The binder, an antibody Fv, covers two helices and the adjoining loops and strand of a heavy-metal-associated domain-containing protein from Gammaproteobacteria. The structures and binding outcomes here are all predictions, with no affinity measurements behind them.

Target: MQANFEIQNMKCMGCVSAVKKAVEALDGVTAVEVDLEGGKATVSGDFDPEQVARVITEAGYPAKVAG

Starting Fv: VH: QVQLQQSGAELVRPGTSVKVSCKASGYTFTDYMMEWIKQRPGQGLEWIGVINPDIGVANYNEKFRVKATLTADKSSSTAYMQLSSLTSDDSAVYFCARDEFEYWGQGTLVTVSA VL: DIVMTQAAPSVPVTPGESVSISCRSSKSSENINGFGQVFWFLQRPGQSPQVLIYRASNRASGVPDRFSGSGSGTAFTLRISRVEAEDVGVYYCMQSRGFVSTFGSGTRLEIK

Here is the predicted structure of the unmutated complex.
């Protein structure tokens, strides 16, 4: 599956790296694409979208599942 | 020029603490995470942990979770690693490295001697 | 906990020949672009380590194309073709999963 997330407070490449690492730690995730300028991430694999939003938020970057 | 300049060699006694610094220049310090690596003389590399200097959050190798504390000072573009309760097993060279390990500091020798 | 094993502590090579250095992980990384979490480093005597291959098969800036990384699941290989004298040193694999990085024990490349 593929899902999109809106992410706040991403200002830099280190923020992108932190978001990628937080999501990549989840079992079932096969790809993470982060759009720094758009404040978005696209995640592929077999996962719970609400759990992805939660781990990104816990990493310091408020996130929600995009519609 | 990206440069990571580490503090000088330390000769310290068992049971004390030491703080190693890694000053970054040539890039925006908060844009990249900072890794810390241990190498005992004549031995391999051990990953200690990583800090996100933008938000001050660190993640550690379980082996070092009590031993090491990683911090960052945005105003001086400097990452720090503090080692506590020093023993001879802590005698090593300690490296900082940026994010995906493309840039490394020169290493800091810590010698713990009675 | 992940353990990265480099079974050969040293590998002899004749200059101009090819060599492969093996690395095995105790935990599969196939859910993240196959072996896309594996790095290879060279440390020459008295120097800081330098990254050769990052995230599976990407060569770091300035690294010659005679270095290549491959693998899947739990088994990974660094191939060095046309070995030169400057390639001697200790080679480390590393797996990065989430925020955690784990180095292998190292393999010394020796000219015979």
């Amino acid at each position: 599956m593929q899902a999109n997330f809106e992410i706040q407070n991403m200002k830099c490449m280190g923020c992108v790296s932190a978001v990628k690492k937080a999501v990549e730690a989840l079992d079932g995730v096969t790809a993470v694409e982060v759009d720094l300028e758009g404040g978005k991430a696209t995640v592929s694999g077999d996962f719970d979208p609400e759990q992805v939003a939660r781990v990104i938020t816990e990493a310091g970057y408020p996130a929600k599942v995009a519609g | 020029q990206v440069q990571l300049q580490q503090s000088g060699a330390e000769l310290v006694r068992p049971g004390t603490s030491v703080k190693v610094s890694c000053k970054a220049s040539g890039y925006t310090f908060t844009d990249y995470m900072m890794e810390w690596i241990k190498q005992r003389p004549g031995q391999g590399l051990e990953w200690i942990g990583v800090i996100n200097p933008d938000i001050g959050v660190a993640n550690y190798n379980e082996k070092f979770r009590v031993k090491a504390t990683l911090t960052a000072d945005k105003s001086s573009s400097t990452a720090y690693m503090q080692l506590s309760s020093l023993t001879s097993d802590d005698s090593a060279v300690y490296f900082c490295a940026r994010d995906e390990f493309e840039y490394w500091g020169q290493g800091t020798l810590v010698t713990v001697s009675a | 906990d992940i353990v990265m094993t480099q079974a050969a502590p040293s590998v002899p090579v004749t200059p101009g020949e090819s060599v492969s250095i093996s690395c095995r992980s105790s935990k599969s990384s196939e859910n993240i672009n196959g072996f896309g979490q594996v790095f290879w480093f060279l440390q020459r005597p008295g120097q800081s380590p330098q990254v050769l291959i990052y995230r599976a098969s990407n060569r770091a800036s300035g690294v010659p194309d005679r270095f290549s990384g491959s693998g899947s699941g739990t088994a990974f290989t660094l191939r060095i073709s046309r070995v030169e004298a400057e390639d001697v040193g200790v080679y480390y694999c590393m797996q990065s999963r989430g925020f955690v990085s784990t180095f292998g024990s190292g393999t010394r490349l020796e000219i015979k």

Numbering runs sequentially along each chain. Binder residues are marked VH or VL, and unmarked residues belong to the target. The parent sequence is the best design so far.

## Trial 1

The mutations are VH Asn52→Leu/VL Ser96→Asp. The asparagine hydrogen-bonds to Tyr61, and the serine grazes Lys21. As a result of the pair, predicted affinity drops sharply. No reliable pose emerges, so contacts cannot explain the loss.

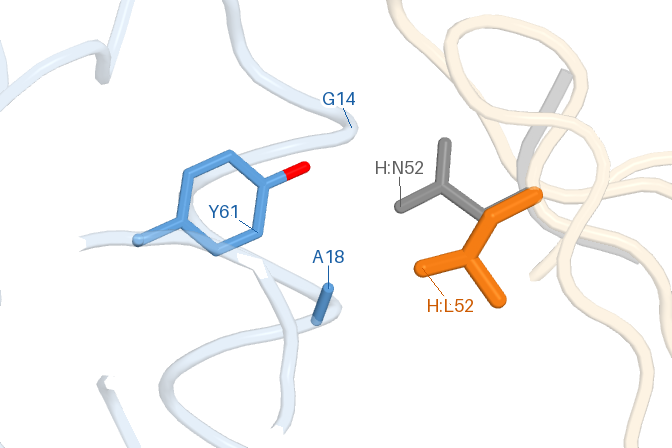
VH Asn52→Leu overlaid on the parent pose near Gly14, Ala18 and Tyr61, with the old side chain gray, the new orange and the target blue. The close-ups each come from a single predicted structure, whose polar contacts are dashed; a bond that most other predictions lack is treated as absent in the text.

## Trial 2

In VH Ile55→Ser/VL Gln37→Lys, the isoleucine rests against Tyr61 and the glutamine has no stable contact. As for this pair, the binder ends up binding better in the prediction, and both are kept. The new residues only brush the target, but VH Asp54 gains a hydrogen bond to Tyr61, VH Val57 meets Ala59 and VH Asp99 forms a salt bridge with Lys21. The benefit may be indirect.

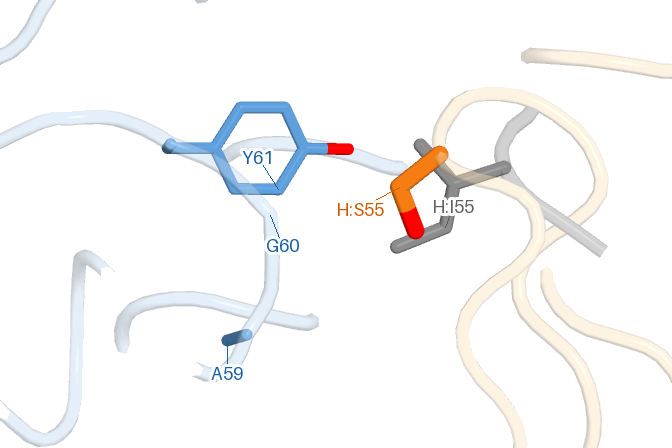
VH Ile55→Ser beside Ala59, Gly60 and Tyr61.

## Trial 3

VH Asp99→Glu/VL Ser96→Glu replaces an aspartate bonded to Ser17 and Lys21, and the serine at the edge of Lys21. The computed effect on binding is favorable, and both join the parent sequence. VH Glu99 keeps the aspartate's interactions, while VL Glu96 adds a second salt bridge to Lys21. Two long acidic side chains probably suit this positive charge.

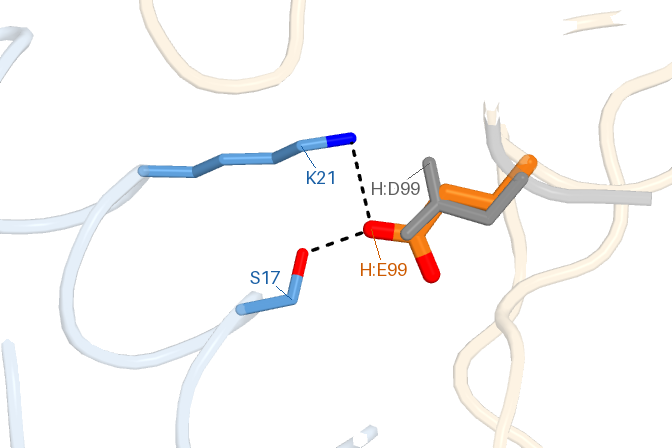
VH Asp99→Glu with Ser17 and Lys21.

## Trial 4

VH Glu35→Asp/VH Val57→Thr/VL Glu96→Tyr alters a marginal contact with Lys21, packing against Ala59 and a salt bridge to Lys21, respectively. In a word, predicted binding is worse, so the parent stays. VH Thr57 adds a hydrogen bond to the Ala59 backbone, but VH Asp35 loses touch and VL Tyr96 merely leans on Lys21. Weaker charge pairing is a plausible cause.

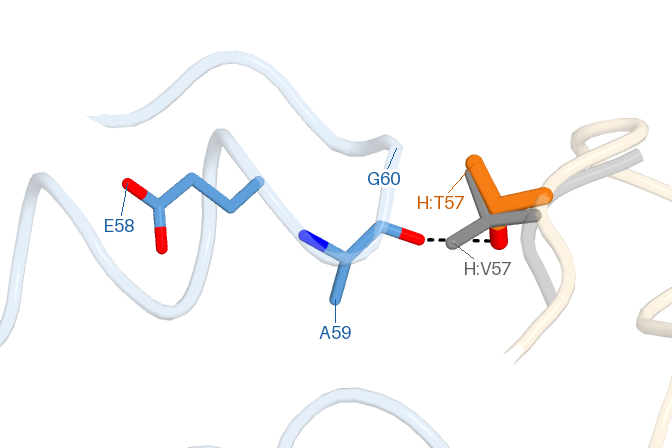
VH Val57→Thr near Glu58, Ala59 and Gly60.

## Trial 5

In VL Gly98→Leu/VL Phe99→Leu, the glycine skims Lys21 and Ala25, and the ring lies across Ala18, Lys21 and Ala22. Carrying both, the binder is severely impaired in predicted binding relative to the parent. Its placement is uncertain, though bulk in place of glycine could crowd the helix or distort CDR-L3.

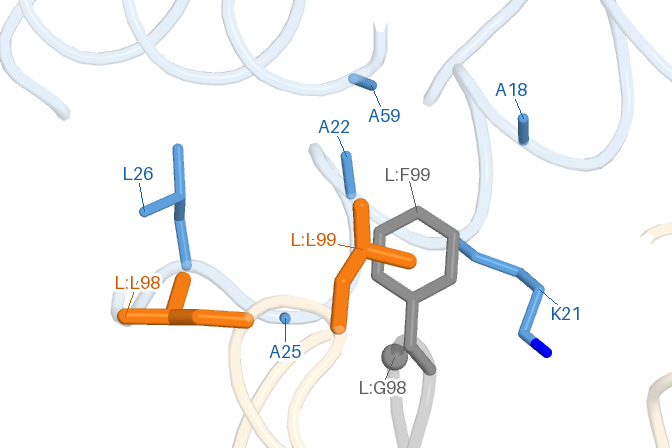
VL Gly98→Leu/VL Phe99→Leu near Ala18, Lys21, Ala22 and Ala25.

## Trial 6

VL Lys37→Met/VL Gly98→Glu/VL Phe99→Pro changes the same two residues, plus a lysine near the like-charged Lys21. The computed verdict: likely a far poorer binder than the parent. No dependable pose is found. Losing a flexible glycine while adding a rigid proline may reshape the loop.

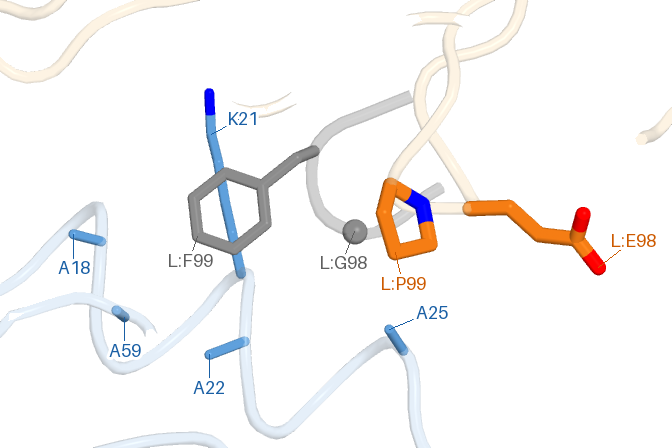
VL Gly98→Glu/VL Phe99→Pro overlaid on the parent pose near Ala18, Lys21, Ala22 and Ala25.

## Trial 7

VL Glu96→Ile/VL Phe99→Tyr involves the salt bridge to Lys21 and the ring over Ala18, Lys21 and Ala22. As a result, modelled affinity falls steeply. The isoleucine hardly reaches Lys21, the tyrosine packs only against that lysine, and VH Glu99 loses its salt bridge too. Losing both charge pairs probably matters, though the tyrosine may contribute.

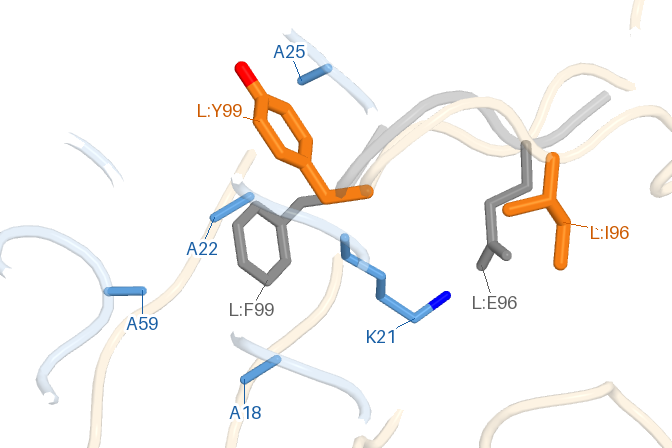
VL Glu96→Ile/VL Phe99→Tyr near Ala18, Lys21 and Ala22.

## Trial 8

VL Glu96→Lys reverses the charge of a residue paired with Lys21. Here the binder ends up binding far worse in the prediction, with no trustworthy pose. This single mutation isolates the position, and repulsion from Lys21 in place of attraction is the likely reason.

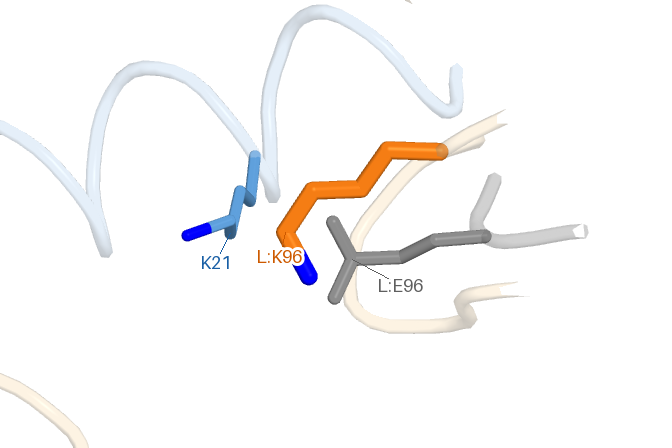
VL Glu96→Lys beside Lys21.

## Trial 9

VH Asn52→Ile replaces the amide that hydrogen-bonds to Tyr61. The predicted effect on binding is negligible, and the parent stands. Isoleucine packs against Ala18 and Ala59, so nonpolar contact apparently offsets the lost bond.

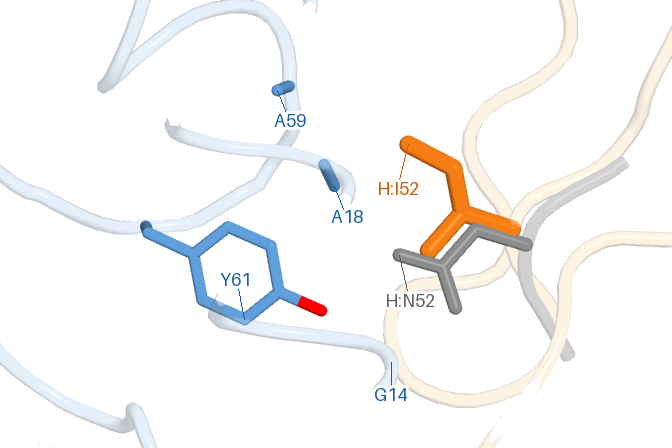
VH Asn52→Ile among Gly14, Ala18, Ala59 and Tyr61.

## Trial 10

VH Asn52→Ile/VH Asp54→His/VH Ser55→Thr changes three CDR-H2 residues. The first two hydrogen-bond to Tyr61, the aspartate also touches Cys12, and the serine brushes Ala59, Gly60 and Tyr61. In a word, predicted binding is better, and all three are carried forward.

VH His54 hydrogen-bonds to Asn9 and packs against Lys11, Cys12 and Cys15. VH Thr55 bonds to the Ala59 backbone and rests on Gly60 and Tyr61. Nearby, VH Thr30 and VH Asp31 gain hydrogen bonds to the backbone of Gly14 and Met13, respectively. Since the isoleucine alone is neutral, the gain probably needs one or both of its new neighbors, which fit closely against the target's loops.

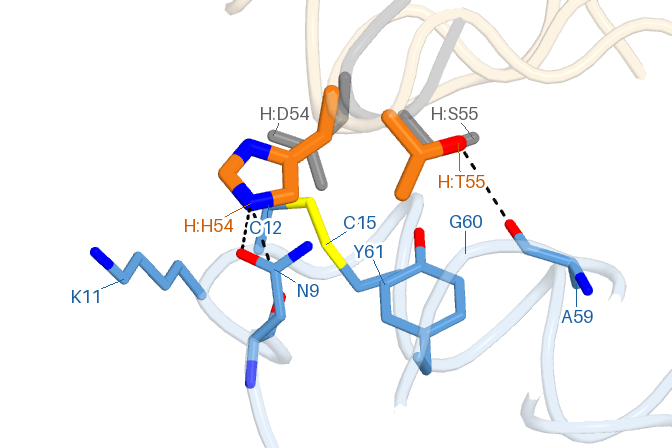
VH Asp54→His/VH Ser55→Thr with Asn9, Lys11, Cys12, Cys15, Ala59, Gly60 and Tyr61.

## Trial 11

In VH Tyr32→Leu/VH Val57→Ile, the tyrosine grazes Gly14 and the valine sits against Ala59. Carrying these, the binder is greatly impaired in computed binding, and both are dropped. The isoleucine still meets Ala59, but the leucine makes no lasting contact and CDR-H1 loses bonds to Met13 and Gly14. The tyrosine may brace that loop.

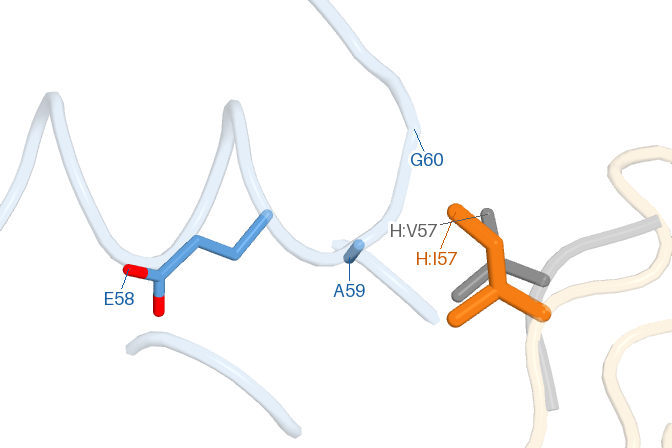
VH Val57→Ile near Glu58, Ala59 and Gly60.

## Trial 12

VH Met33→Leu replaces a side chain lying against Ser17, Ala18 and Lys21. The prediction: likely a better binder than the parent, so it is adopted. Leucine packs against Gly14 and Lys21. The contacts do not explain the gain, though a less flexible side chain may cost less to hold in place.

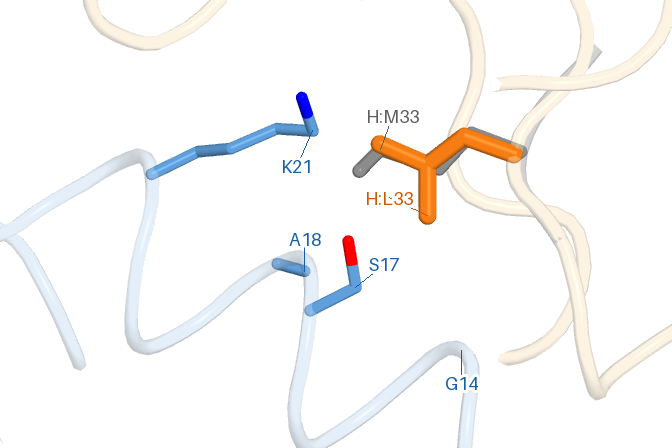
VH Met33→Leu with Gly14, Ser17, Ala18 and Lys21.

## Trial 13

In VH Ile52→Phe/VH Glu99→Gln, the isoleucine contacts Ala18 and Ala59, and the glutamate bonds to Ser17 and Lys21. As a result of the pair, predicted affinity plummets, and neither is kept. The pose shifts: the ring lands on Cys12, Gly14 and Cys15, and the glutamine makes only glancing contacts. Excess bulk, lost charge or both could be responsible.

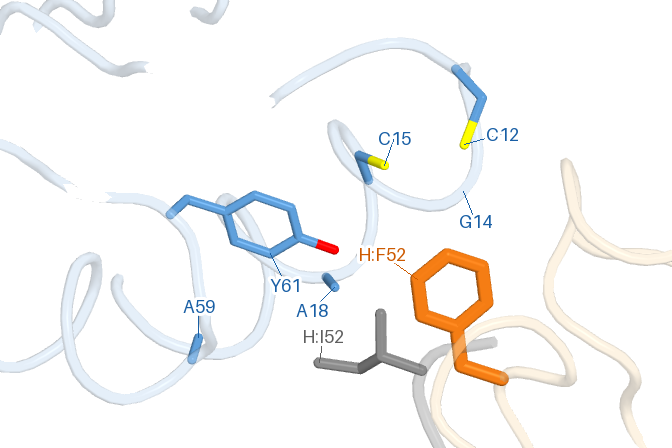
VH Ile52→Phe near Cys12, Gly14, Cys15, Ala18, Ala59 and Tyr61.

## Trial 14

VH Thr55→Asn changes the residue that bonds to the Ala59 backbone and packs along Ala59, Gly60 and Tyr61. The binder ends up binding about as well as before in the model, so threonine stays. Asparagine keeps the backbone bond and adds one to Tyr61, while VH His54 trades Asn9 for Tyr61. The two networks seem comparable.

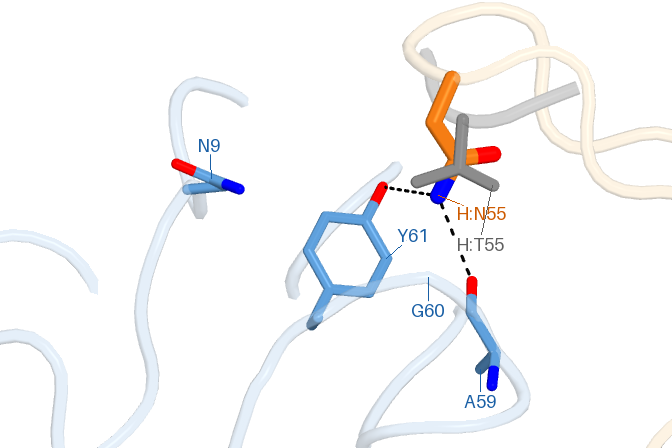
VH Thr55→Asn with Asn9, Ala59, Gly60 and Tyr61.

## Trial 15

VH Leu33→Phe/VH Thr55→Ser/VH Glu99→Asp alters packing at Gly14 and Lys21, contacts from Ala59 to Tyr61, and bonds to Ser17 and Lys21, respectively. The predicted effect is strongly unfavorable, and the parent stands. The ring lies on Ser17, Ala18 and Lys21, the serine packs less widely, and the aspartate keeps only the salt bridge. CDR-H1 loses bonds to Met13 and Gly14, perhaps displaced by the ring, although all three mutations may contribute.

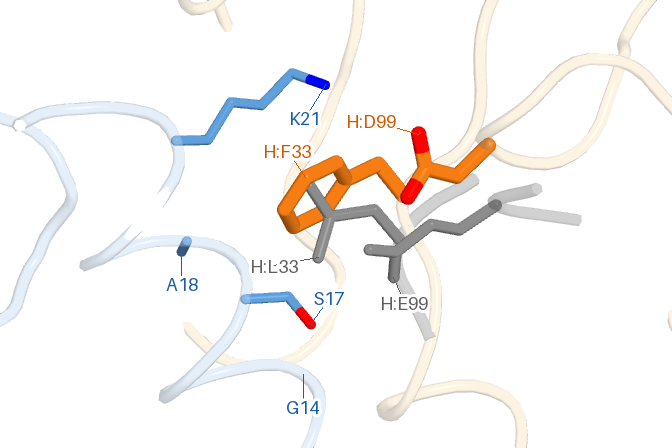
VH Leu33→Phe/VH Glu99→Asp near Gly14, Ser17, Ala18 and Lys21.

## Trial 16

In VL Phe35→Tyr/VL Phe99→Leu, the first ring covers Glu24, Val29, Thr30 and Ala31, and the second covers Ala18, Lys21 and Ala22. In a word, the computed outcome is neutral, and neither is adopted. The tyrosine loses contact and the leucine touches only Lys21, but a new salt bridge from VH Glu100 to Lys21 may compensate. Tolerance of this leucine points toward VL Gly98→Leu as the problem in trial 5.

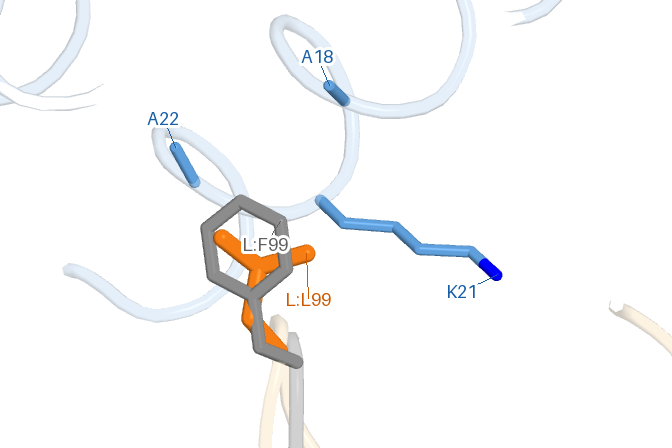
VL Phe99→Leu beside Ala18, Lys21 and Ala22.

## Trial 17

VH Thr30→Arg replaces a residue that touches Cys12 and shares a backbone hydrogen bond with Gly14. Carrying it, the binder is essentially unchanged in predicted binding, and the parent is retained. Arginine keeps the Cys12 contact without the bond, suggesting that this bond alone is dispensable.

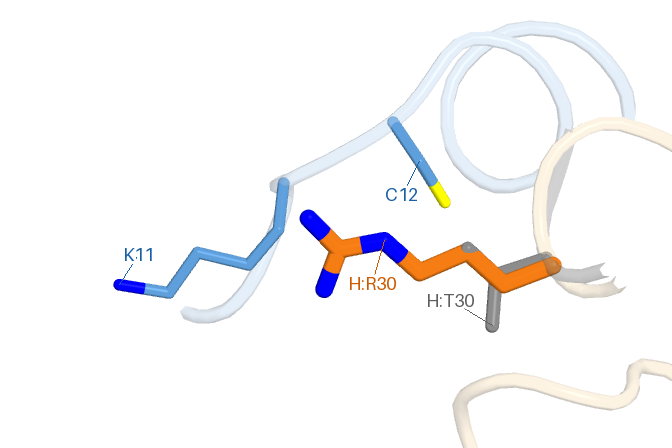
VH Thr30→Arg near Lys11 and Cys12.

## The resulting design

The best design comes from trial 12. It carries VH Leu33, VH Ile52, VH His54, VH Thr55, VH Glu99, VL Lys37 and VL Glu96. Its interface is modelled with confidence, and its predicted binding is far better than that of the starting Fv.

Final Fv: VH: QVQLQQSGAELVRPGTSVKVSCKASGYTFTDYLMEWIKQRPGQGLEWIGVIIPHTGVANYNEKFRVKATLTADKSSSTAYMQLSSLTSDDSAVYFCAREEFEYWGQGTLVTVSA VL: DIVMTQAAPSVPVTPGESVSISCRSSKSSENINGFGKVFWFLQRPGQSPQVLIYRASNRASGVPDRFSGSGSGTAFTLRISRVEAEDVGVYYCMQERGFVSTFGSGTRLEIK

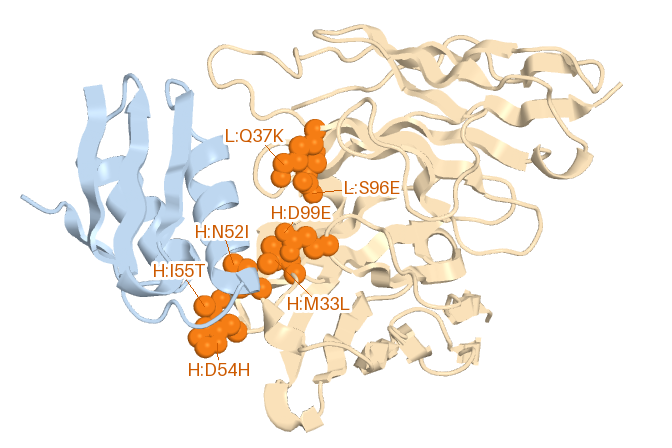
The final complex, with the target pale blue, the binder pale orange and side chains that differ from the start as orange spheres.

## What the target wants

The predictions favor glutamates at VH 99 and VL 96 around Lys21, with the former also bonding to Ser17. They favor medium-sized aliphatic residues against the helices: leucine at VH 33 and isoleucine at VH 52, where asparagine also serves. For the loops, they favor histidine at VH 54 by Cys12 and Cys15, together with threonine or asparagine at VH 55 to bond with the Ala59 backbone.

VL Arg97 pairs with Asp27 but is untested. Phenylalanines at VL 35 and VL 99 supply broad packing, yet can be replaced together by tyrosine and leucine at little predicted cost.

The clearest thing to avoid is a positive charge at VL 96. On evidence from combined mutations only, the predictions also disfavor removing either charge partner of Lys21, placing phenylalanine at VH 33 or VH 52, and replacing VL Gly98, VH Tyr32 or VH Val57.